# Nanobody substitutions against a bacterial DUF2442 protein

The target is a bacterial DUF2442 domain-containing protein, or possibly one domain of it. Its modelled binding site consists mostly of loops, with some strand and helix residues.

Target sequence: MYWDVKTVKPLPDFRIYVEIEDGRKGIFDLKPYLDHGVFRELRDVHYFNRVGIVFGAITWPNEQDIAPETLLSEMLPVESTTPNPAPRCPPVMLTAEIVSARSSPAS

Starting nanobody (VHH) sequence: EVQLVESGGGLVQPGRSLTLSCAASGFTLSGQSNGWYRQAPGKQRELVAAILRSGPRYADSVKGRFTISRDNAKNSIYLQMNSLRPEDTALYYCAAGVPGVLYTYWGQGTQVTVSS

Predicted structure:
């Protein structure tokens, strides 16, 4: 199950601010991923700041993307009209590249 | 010249299946994200399915019924649409990421009409 990203903004210290189409908001920290695979390019702050949204997913110009399930499971909610207490879909599967950088999938 | 050409649209009955195709020329799909959007009359364009480096993505309304795939040798993507419903009626667009930037190429669309 996927959640469309409405807004993404780069923040200092390799973090991004995120708004989901359903109203959830959060901050996602990229630092755990910066030493792994294609995400090494994000260590350049000017490149990191070129983040956007392609096909509803957070994406950088050279095709680094964050699986929506990983985003939703790892972002830290910010205060607003967050729906986090609502029932959620089953645990998400991460790509091999992202999963190997952080954690095993909940399968 | 960069081109995305959709085909396979048509009129089908509810519960039937249809396969959409999109052939790309002027660039290589396999290095980029690619996918399908649709737009029904009077509605905003919405994501249907995409292939990103992190894996395939589906709209909740089509998950379990639609399957996106890519054939790198033919430089083409496909949308297998099963168990079609009247609400799947829309103009379906192929889309692909532009190398090195956050911009997508778009096809002109192929009409899918699900009606008895």

Every structure and effect on binding described here comes from computation rather than measurement. Numbering is sequential along each chain.

Initially, the binder's Ser33, Tyr37, Leu47, Ala50 and Ala95 surround target Phe55, while its CDR2 loop meets target Asp65. All substitutions are in the binder, and each variant is compared with the parent, the best design so far.

## Asparagine in place of Gly31, valine in place of Leu52

What happens when CDR1 and CDR2 change together?

The variant is far inferior by the score. In the parent, Gly31 grazes target Glu63 and Leu52 rests against target Asp65. The variant has no reliable pose, and this pair alone cannot show which substitution matters.

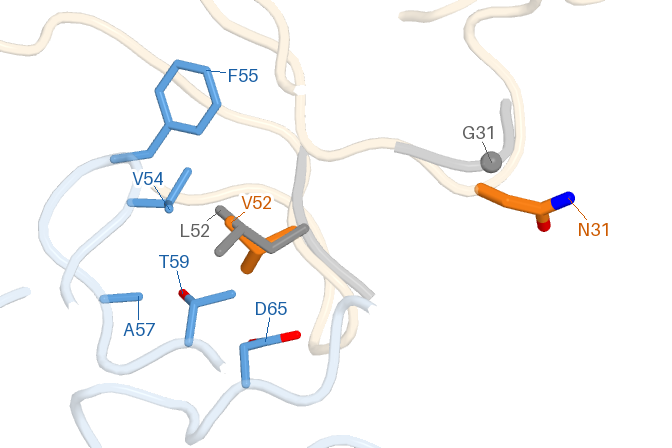
Asparagine in place of Gly31 and valine in place of Leu52 are overlaid on the parent's pose, with old side chains gray, new ones orange and target residues, including Phe55 and Asp65, blue. Each close-up shows one of several predicted models, with close polar atoms joined by dashes; a bond that most other predictions lack is treated as absent in the text.

## Valine in place of Leu52

How does the valine fare alone?

It is predicted to diminish binding greatly, again without a dependable pose. Shorter and branched nearer the backbone, valine may fail to reproduce leucine's fit against target Asp65.

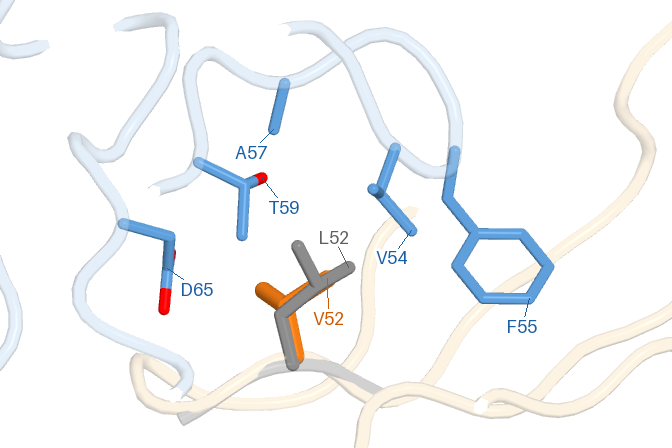
Valine in place of Leu52 is overlaid on the parent's pose near target Phe55 and Asp65.

## Threonine in place of Gly97

What does adding a side chain here in CDR3 do?

The variant comes out ahead in the prediction and becomes the parent. Glycine has no consistent contact, whereas threonine touches target Val54 and hydrogen-bonds to target Glu63, plausibly suiting this mixed surface through its methyl and hydroxyl groups. Binder Gln32 also gains contact with that glutamate.

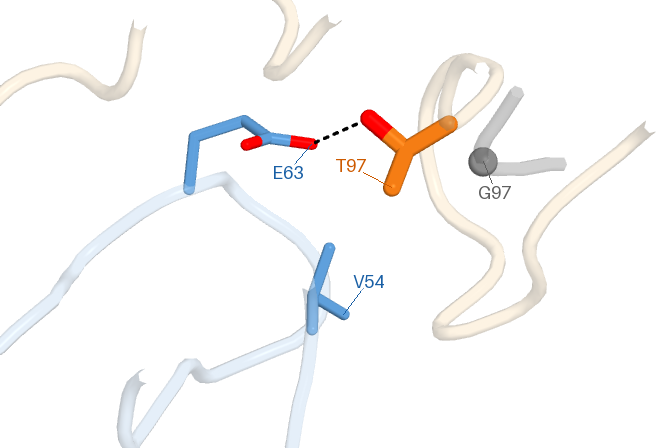
Threonine in place of Gly97 is shown with target Val54 and Glu63.

## Phenylalanine in place of Leu52

Does an aromatic ring suit this CDR2 position?

It is expected to reduce affinity sharply. The parent's leucine lies against target Phe55 and Asp65, while the variant cannot be placed with confidence. The ring may be too bulky.

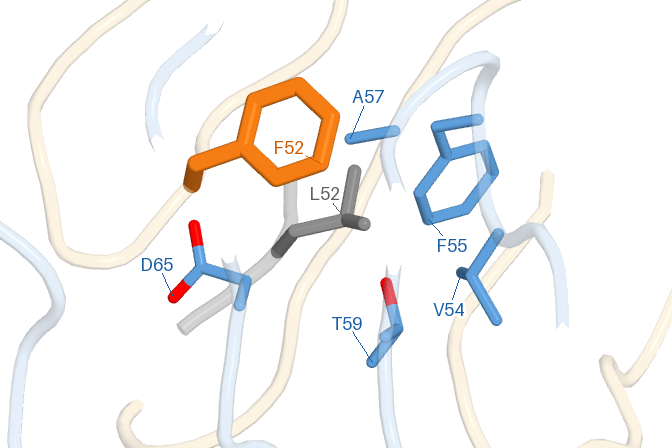
Phenylalanine in place of Leu52 appears with target Phe55 and Asp65.

## Arginine in place of Gln32

What does a positive charge do here in CDR1?

The prediction is essentially unchanged, so glutamine stays. Glutamine sits against target Glu63, but arginine only brushes it, forming no salt bridge despite their opposite charges. Binder Leu52 also loses contact with target Phe55.

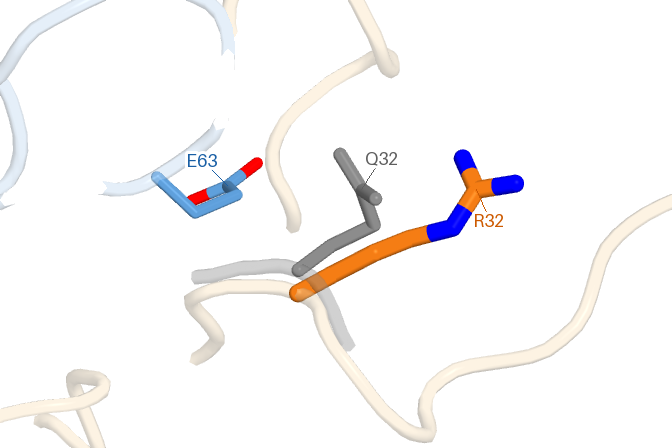
Arginine in place of Gln32 appears with target Glu63.

## Leucine in place of Thr104

How does a more hydrophobic CDR3 residue fare?

It is predicted to boost binding and is kept. Threonine scarcely reaches target Val54, whereas leucine settles against target Phe55, probably burying more of that nonpolar ring.

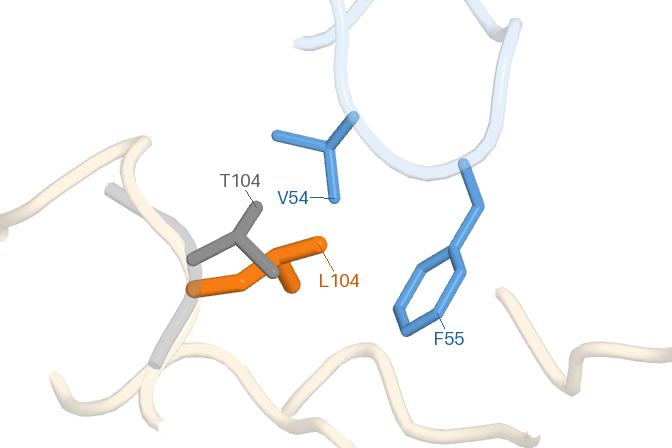
Leucine in place of Thr104 is shown with target Val54 and Phe55.

## Threonine in place of Val101

Does exchanging a methyl for a hydroxyl in CDR3 matter?

The variant is superior by the score and carries forward. Both residues only skim target Pro61, and binder Leu52 loses contact with target Phe55, so the contacts do not explain the gain.

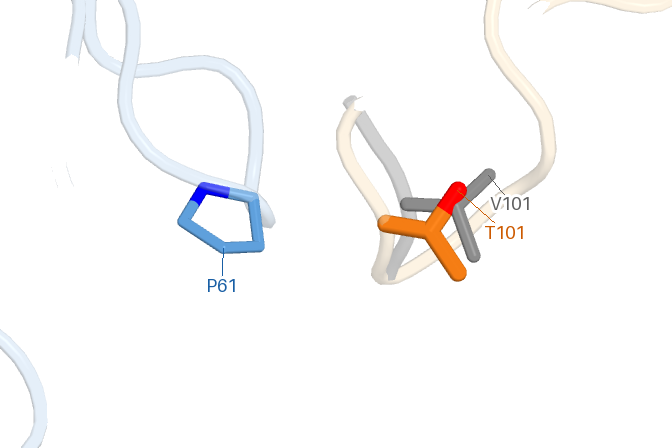
Threonine in place of Val101 appears with target Pro61.

## Valine in place of both Asn34 and Tyr103

What follows from putting valines into CDR1 and CDR3?

Together they are expected to enhance affinity, and both are kept. Position 34 still grazes target Phe55, and position 103 still lacks a stable contact. Binder Gln32 gains a hydrogen bond to target Glu63, suggesting an indirect effect that cannot be assigned to either substitution.

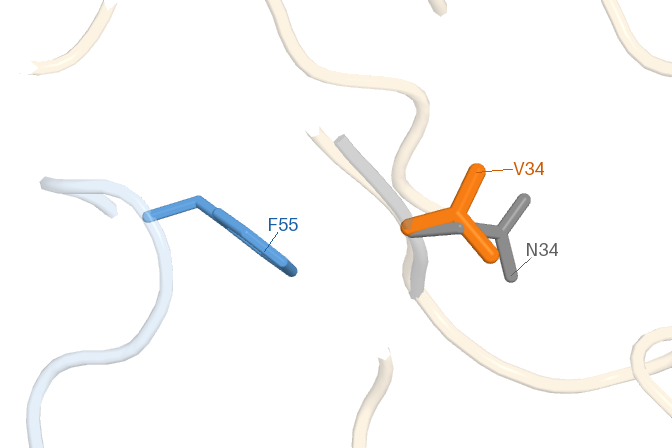
Valine in place of Asn34 appears with target Phe55.

## Isoleucine in place of Ser33, leucine in place of Gly35

How do two larger, nonpolar CDR1 residues fare?

The variant falls far behind in the prediction, with no reliable pose. Ser33 contacts target Phe55 and hydrogen-bonds to target Glu63 through backbone and side chain, while Gly35 just reaches the ring. Losing the hydroxyl or crowding the ring could be responsible.

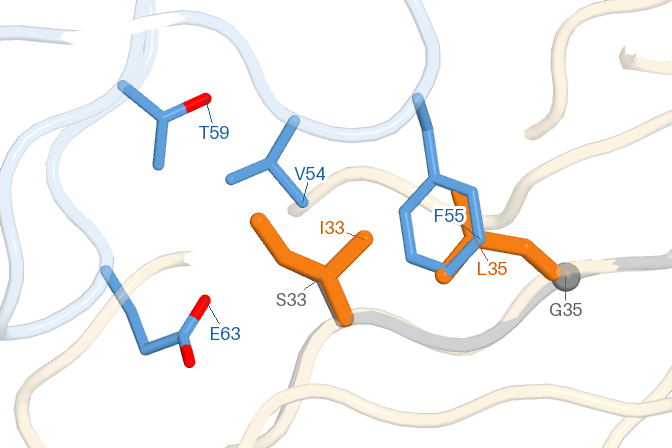
Isoleucine in place of Ser33 and leucine in place of Gly35 are overlaid on the parent's pose near target Phe55 and Glu63.

## Histidine in place of Gly31

Does a ring at this CDR1 position make a difference?

The score stays about level, and glycine remains. Either residue makes only glancing contact with target Glu63, suggesting a peripheral position.

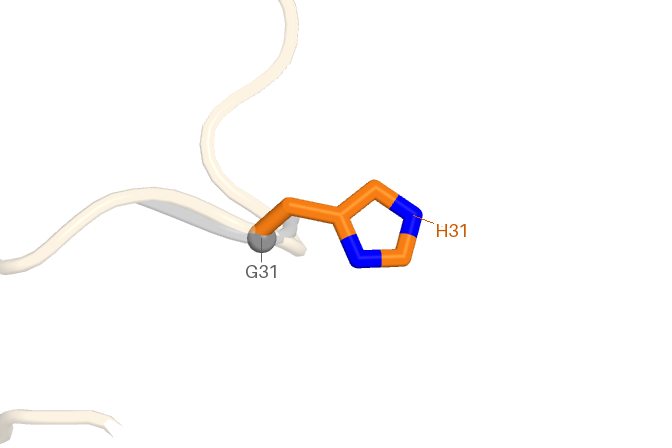
Histidine in place of Gly31 is shown with no target residue near enough to draw.

## Glycine in place of Ala59

What does removing a CDR2 methyl group do?

Predicted binding hardly moves, so alanine stays. Its contact with target Met1 gives way to faint contacts with target Met1 and Trp3, implying that the methyl contributes little.

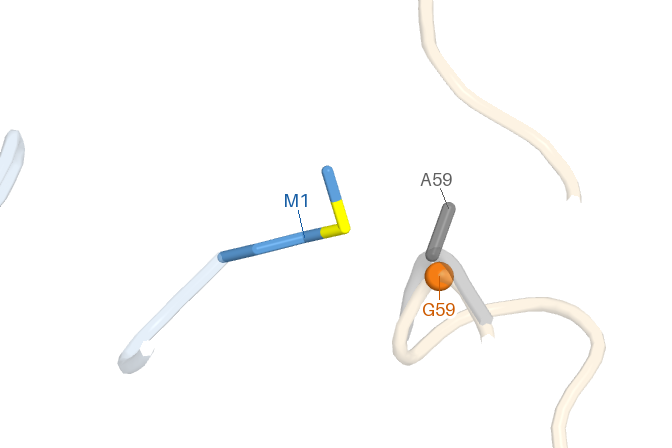
Glycine in place of Ala59 appears with target Met1.

## Phenylalanine in place of Ala95

How does an aromatic residue fare at the base of CDR3?

It is predicted to diminish binding severely. Alanine lies against target Phe55, and the variant has no trustworthy pose. The added ring probably takes space that the target's ring needs.

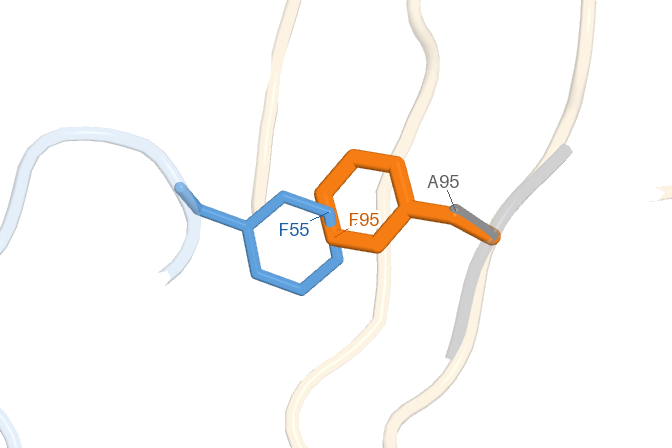
Phenylalanine in place of Ala95 is overlaid on the parent's pose near target Phe55.

## Arginine in place of Leu52

What does a long, charged side chain do here?

The variant is inferior by the score. Arginine trades leucine's contacts with target Phe55 and Asp65 for target Ala57. Binder Arg57, perhaps displaced or repelled, loses its contact with that alanine, its salt bridge to target Asp65 and its hydrogen bond to the backbone of target Ile66.

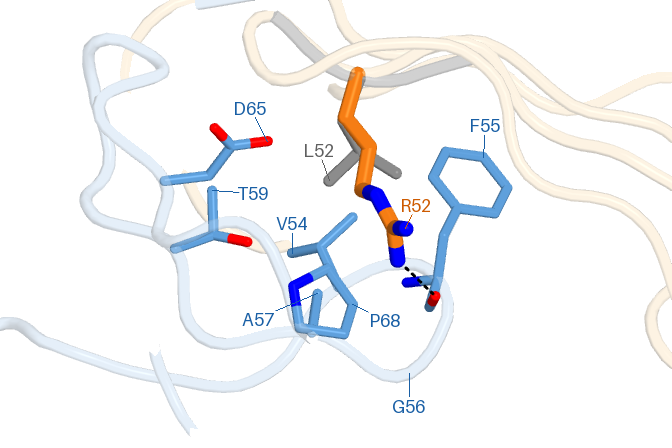
Arginine in place of Leu52 appears with target Phe55, Ala57 and Asp65.

## Tyrosine in place of Arg53

What if this CDR2 arginine becomes aromatic?

The variant comes out far behind in the prediction. Arginine touches target Val38 and hydrogen-bonds to the backbone of target Glu63. Tyrosine instead leans on that glutamate, keeping the backbone hydrogen bond to target Asp65. The pose shifts and binder Ser33 loses its hydrogen bonds to target Glu63, suggesting that arginine helps orient the nanobody.

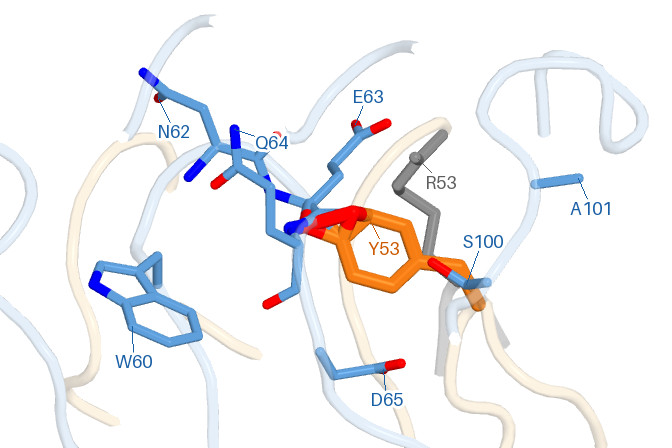
Tyrosine in place of Arg53 appears near target Glu63 and Asp65, with the parent overlaid on the new pose.

## Lysine in place of Ser54, valine in place of Arg57

What happens when a positive charge moves along CDR2?

The pair is expected to reduce affinity greatly. Lysine loses serine's hydrogen bonds to target Asp65. Valine still touches target Trp3 and Pro68 but cannot make arginine's polar links to target Asp65 and Ile66. Either loss could contribute.

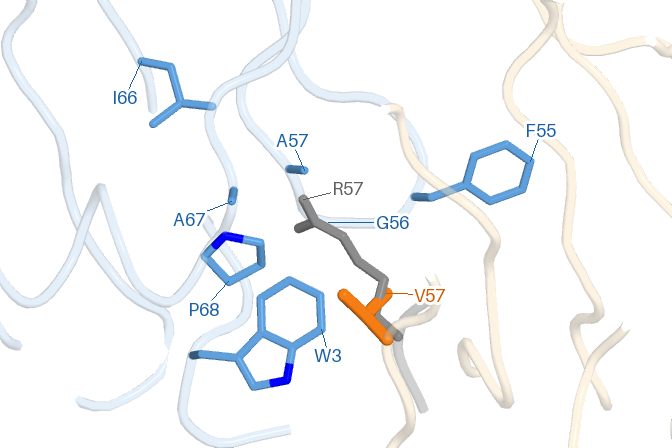
Valine in place of Arg57 is shown with target Trp3, Ile66 and Pro68.

## Isoleucine in place of Gln32

Does a nonpolar residue suit this CDR1 position?

It is predicted to diminish binding. Isoleucine only brushes target Glu63, and losing glutamine's hydrogen bond to that residue is the likely cost.

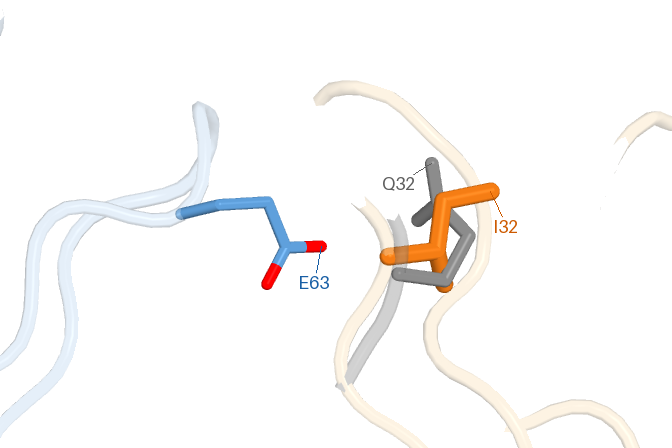
Isoleucine in place of Gln32 appears with target Glu63.

## Tyrosine in place of Leu52

How does a ring bearing a hydroxyl fare here?

The variant is far inferior by the score. Tyrosine retains leucine's contacts, adds target Ala57 and hydrogen-bonds to the backbone of target Phe55. However, binder Arg57 loses its links to target Ala57, Asp65 and Ile66, which apparently outweighs those additions.

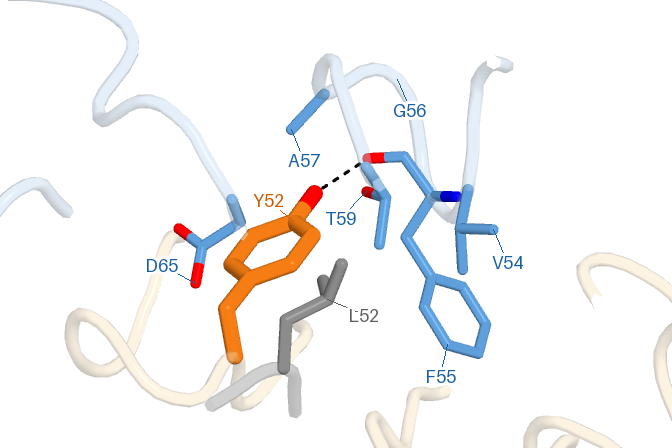
Tyrosine in place of Leu52 is shown with target Phe55, Ala57 and Asp65.

## Alanine in place of Val34

Does trimming this CDR1 side chain matter?

The prediction is about the same, and valine stays. Both residues make marginal contact with target Phe55, so valine's extra bulk seems unimportant.

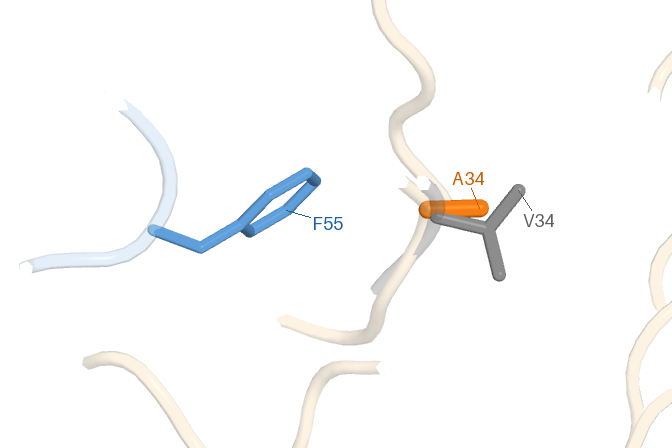
Alanine in place of Val34 appears with target Phe55.

## Leucine in place of Thr97

What if this CDR3 residue is larger and wholly nonpolar?

The variant comes out behind in the prediction. Leucine meets target Val54, and binder Gly100 gains a backbone hydrogen bond with target Pro61. Yet target Glu63 loses its hydrogen bonds from binder positions 97 and 32, which probably matter more.

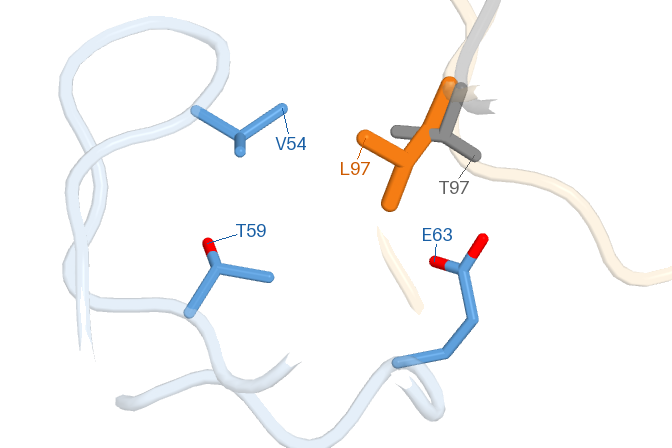
Leucine in place of Thr97 appears with target Val54, Thr59 and Glu63.

## The best design and what the target favors

The best design carries valine in place of Asn34 and Tyr103, threonine in place of Gly97 and Val101, and leucine in place of Thr104. It is far superior to the start by the score, with a confidently predicted interface.

Its sequence: EVQLVESGGGLVQPGRSLTLSCAASGFTLSGQSVGWYRQAPGKQRELVAAILRSGPRYADSVKGRFTISRDNAKNSIYLQMNSLRPEDTALYYCAATVPGTLVLYWGQGTQVTVSS

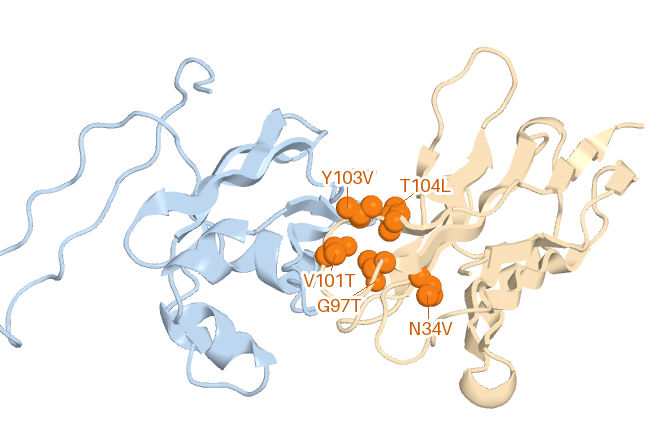
The whole complex shows the target in pale blue, the binder in pale orange and the substituted side chains as orange spheres.

The predictions favor enclosing target Phe55 with binder Tyr37, Leu47, Leu52 and Leu104, alongside the small Ser33, Ala50 and Ala95. Binder Leu102 adds a nonpolar contact spanning target Val54, Trp60 and Pro61.

They also favor polar partners for the target's acidic residues. Binder Gln32, Ser33 and Thr97 hydrogen-bond to target Glu63, binder Ser54 and Arg57 engage target Asp65, and binder Arg53 links to both.

Binder positions 31, 34 and 59 appear more tolerant, at least of the residues tried. The predictions argue against replacing Leu52, where smaller, aromatic and charged alternatives all fall behind, against an aromatic ring at position 53 or 95, and against trading the polar network for extra hydrophobic contact.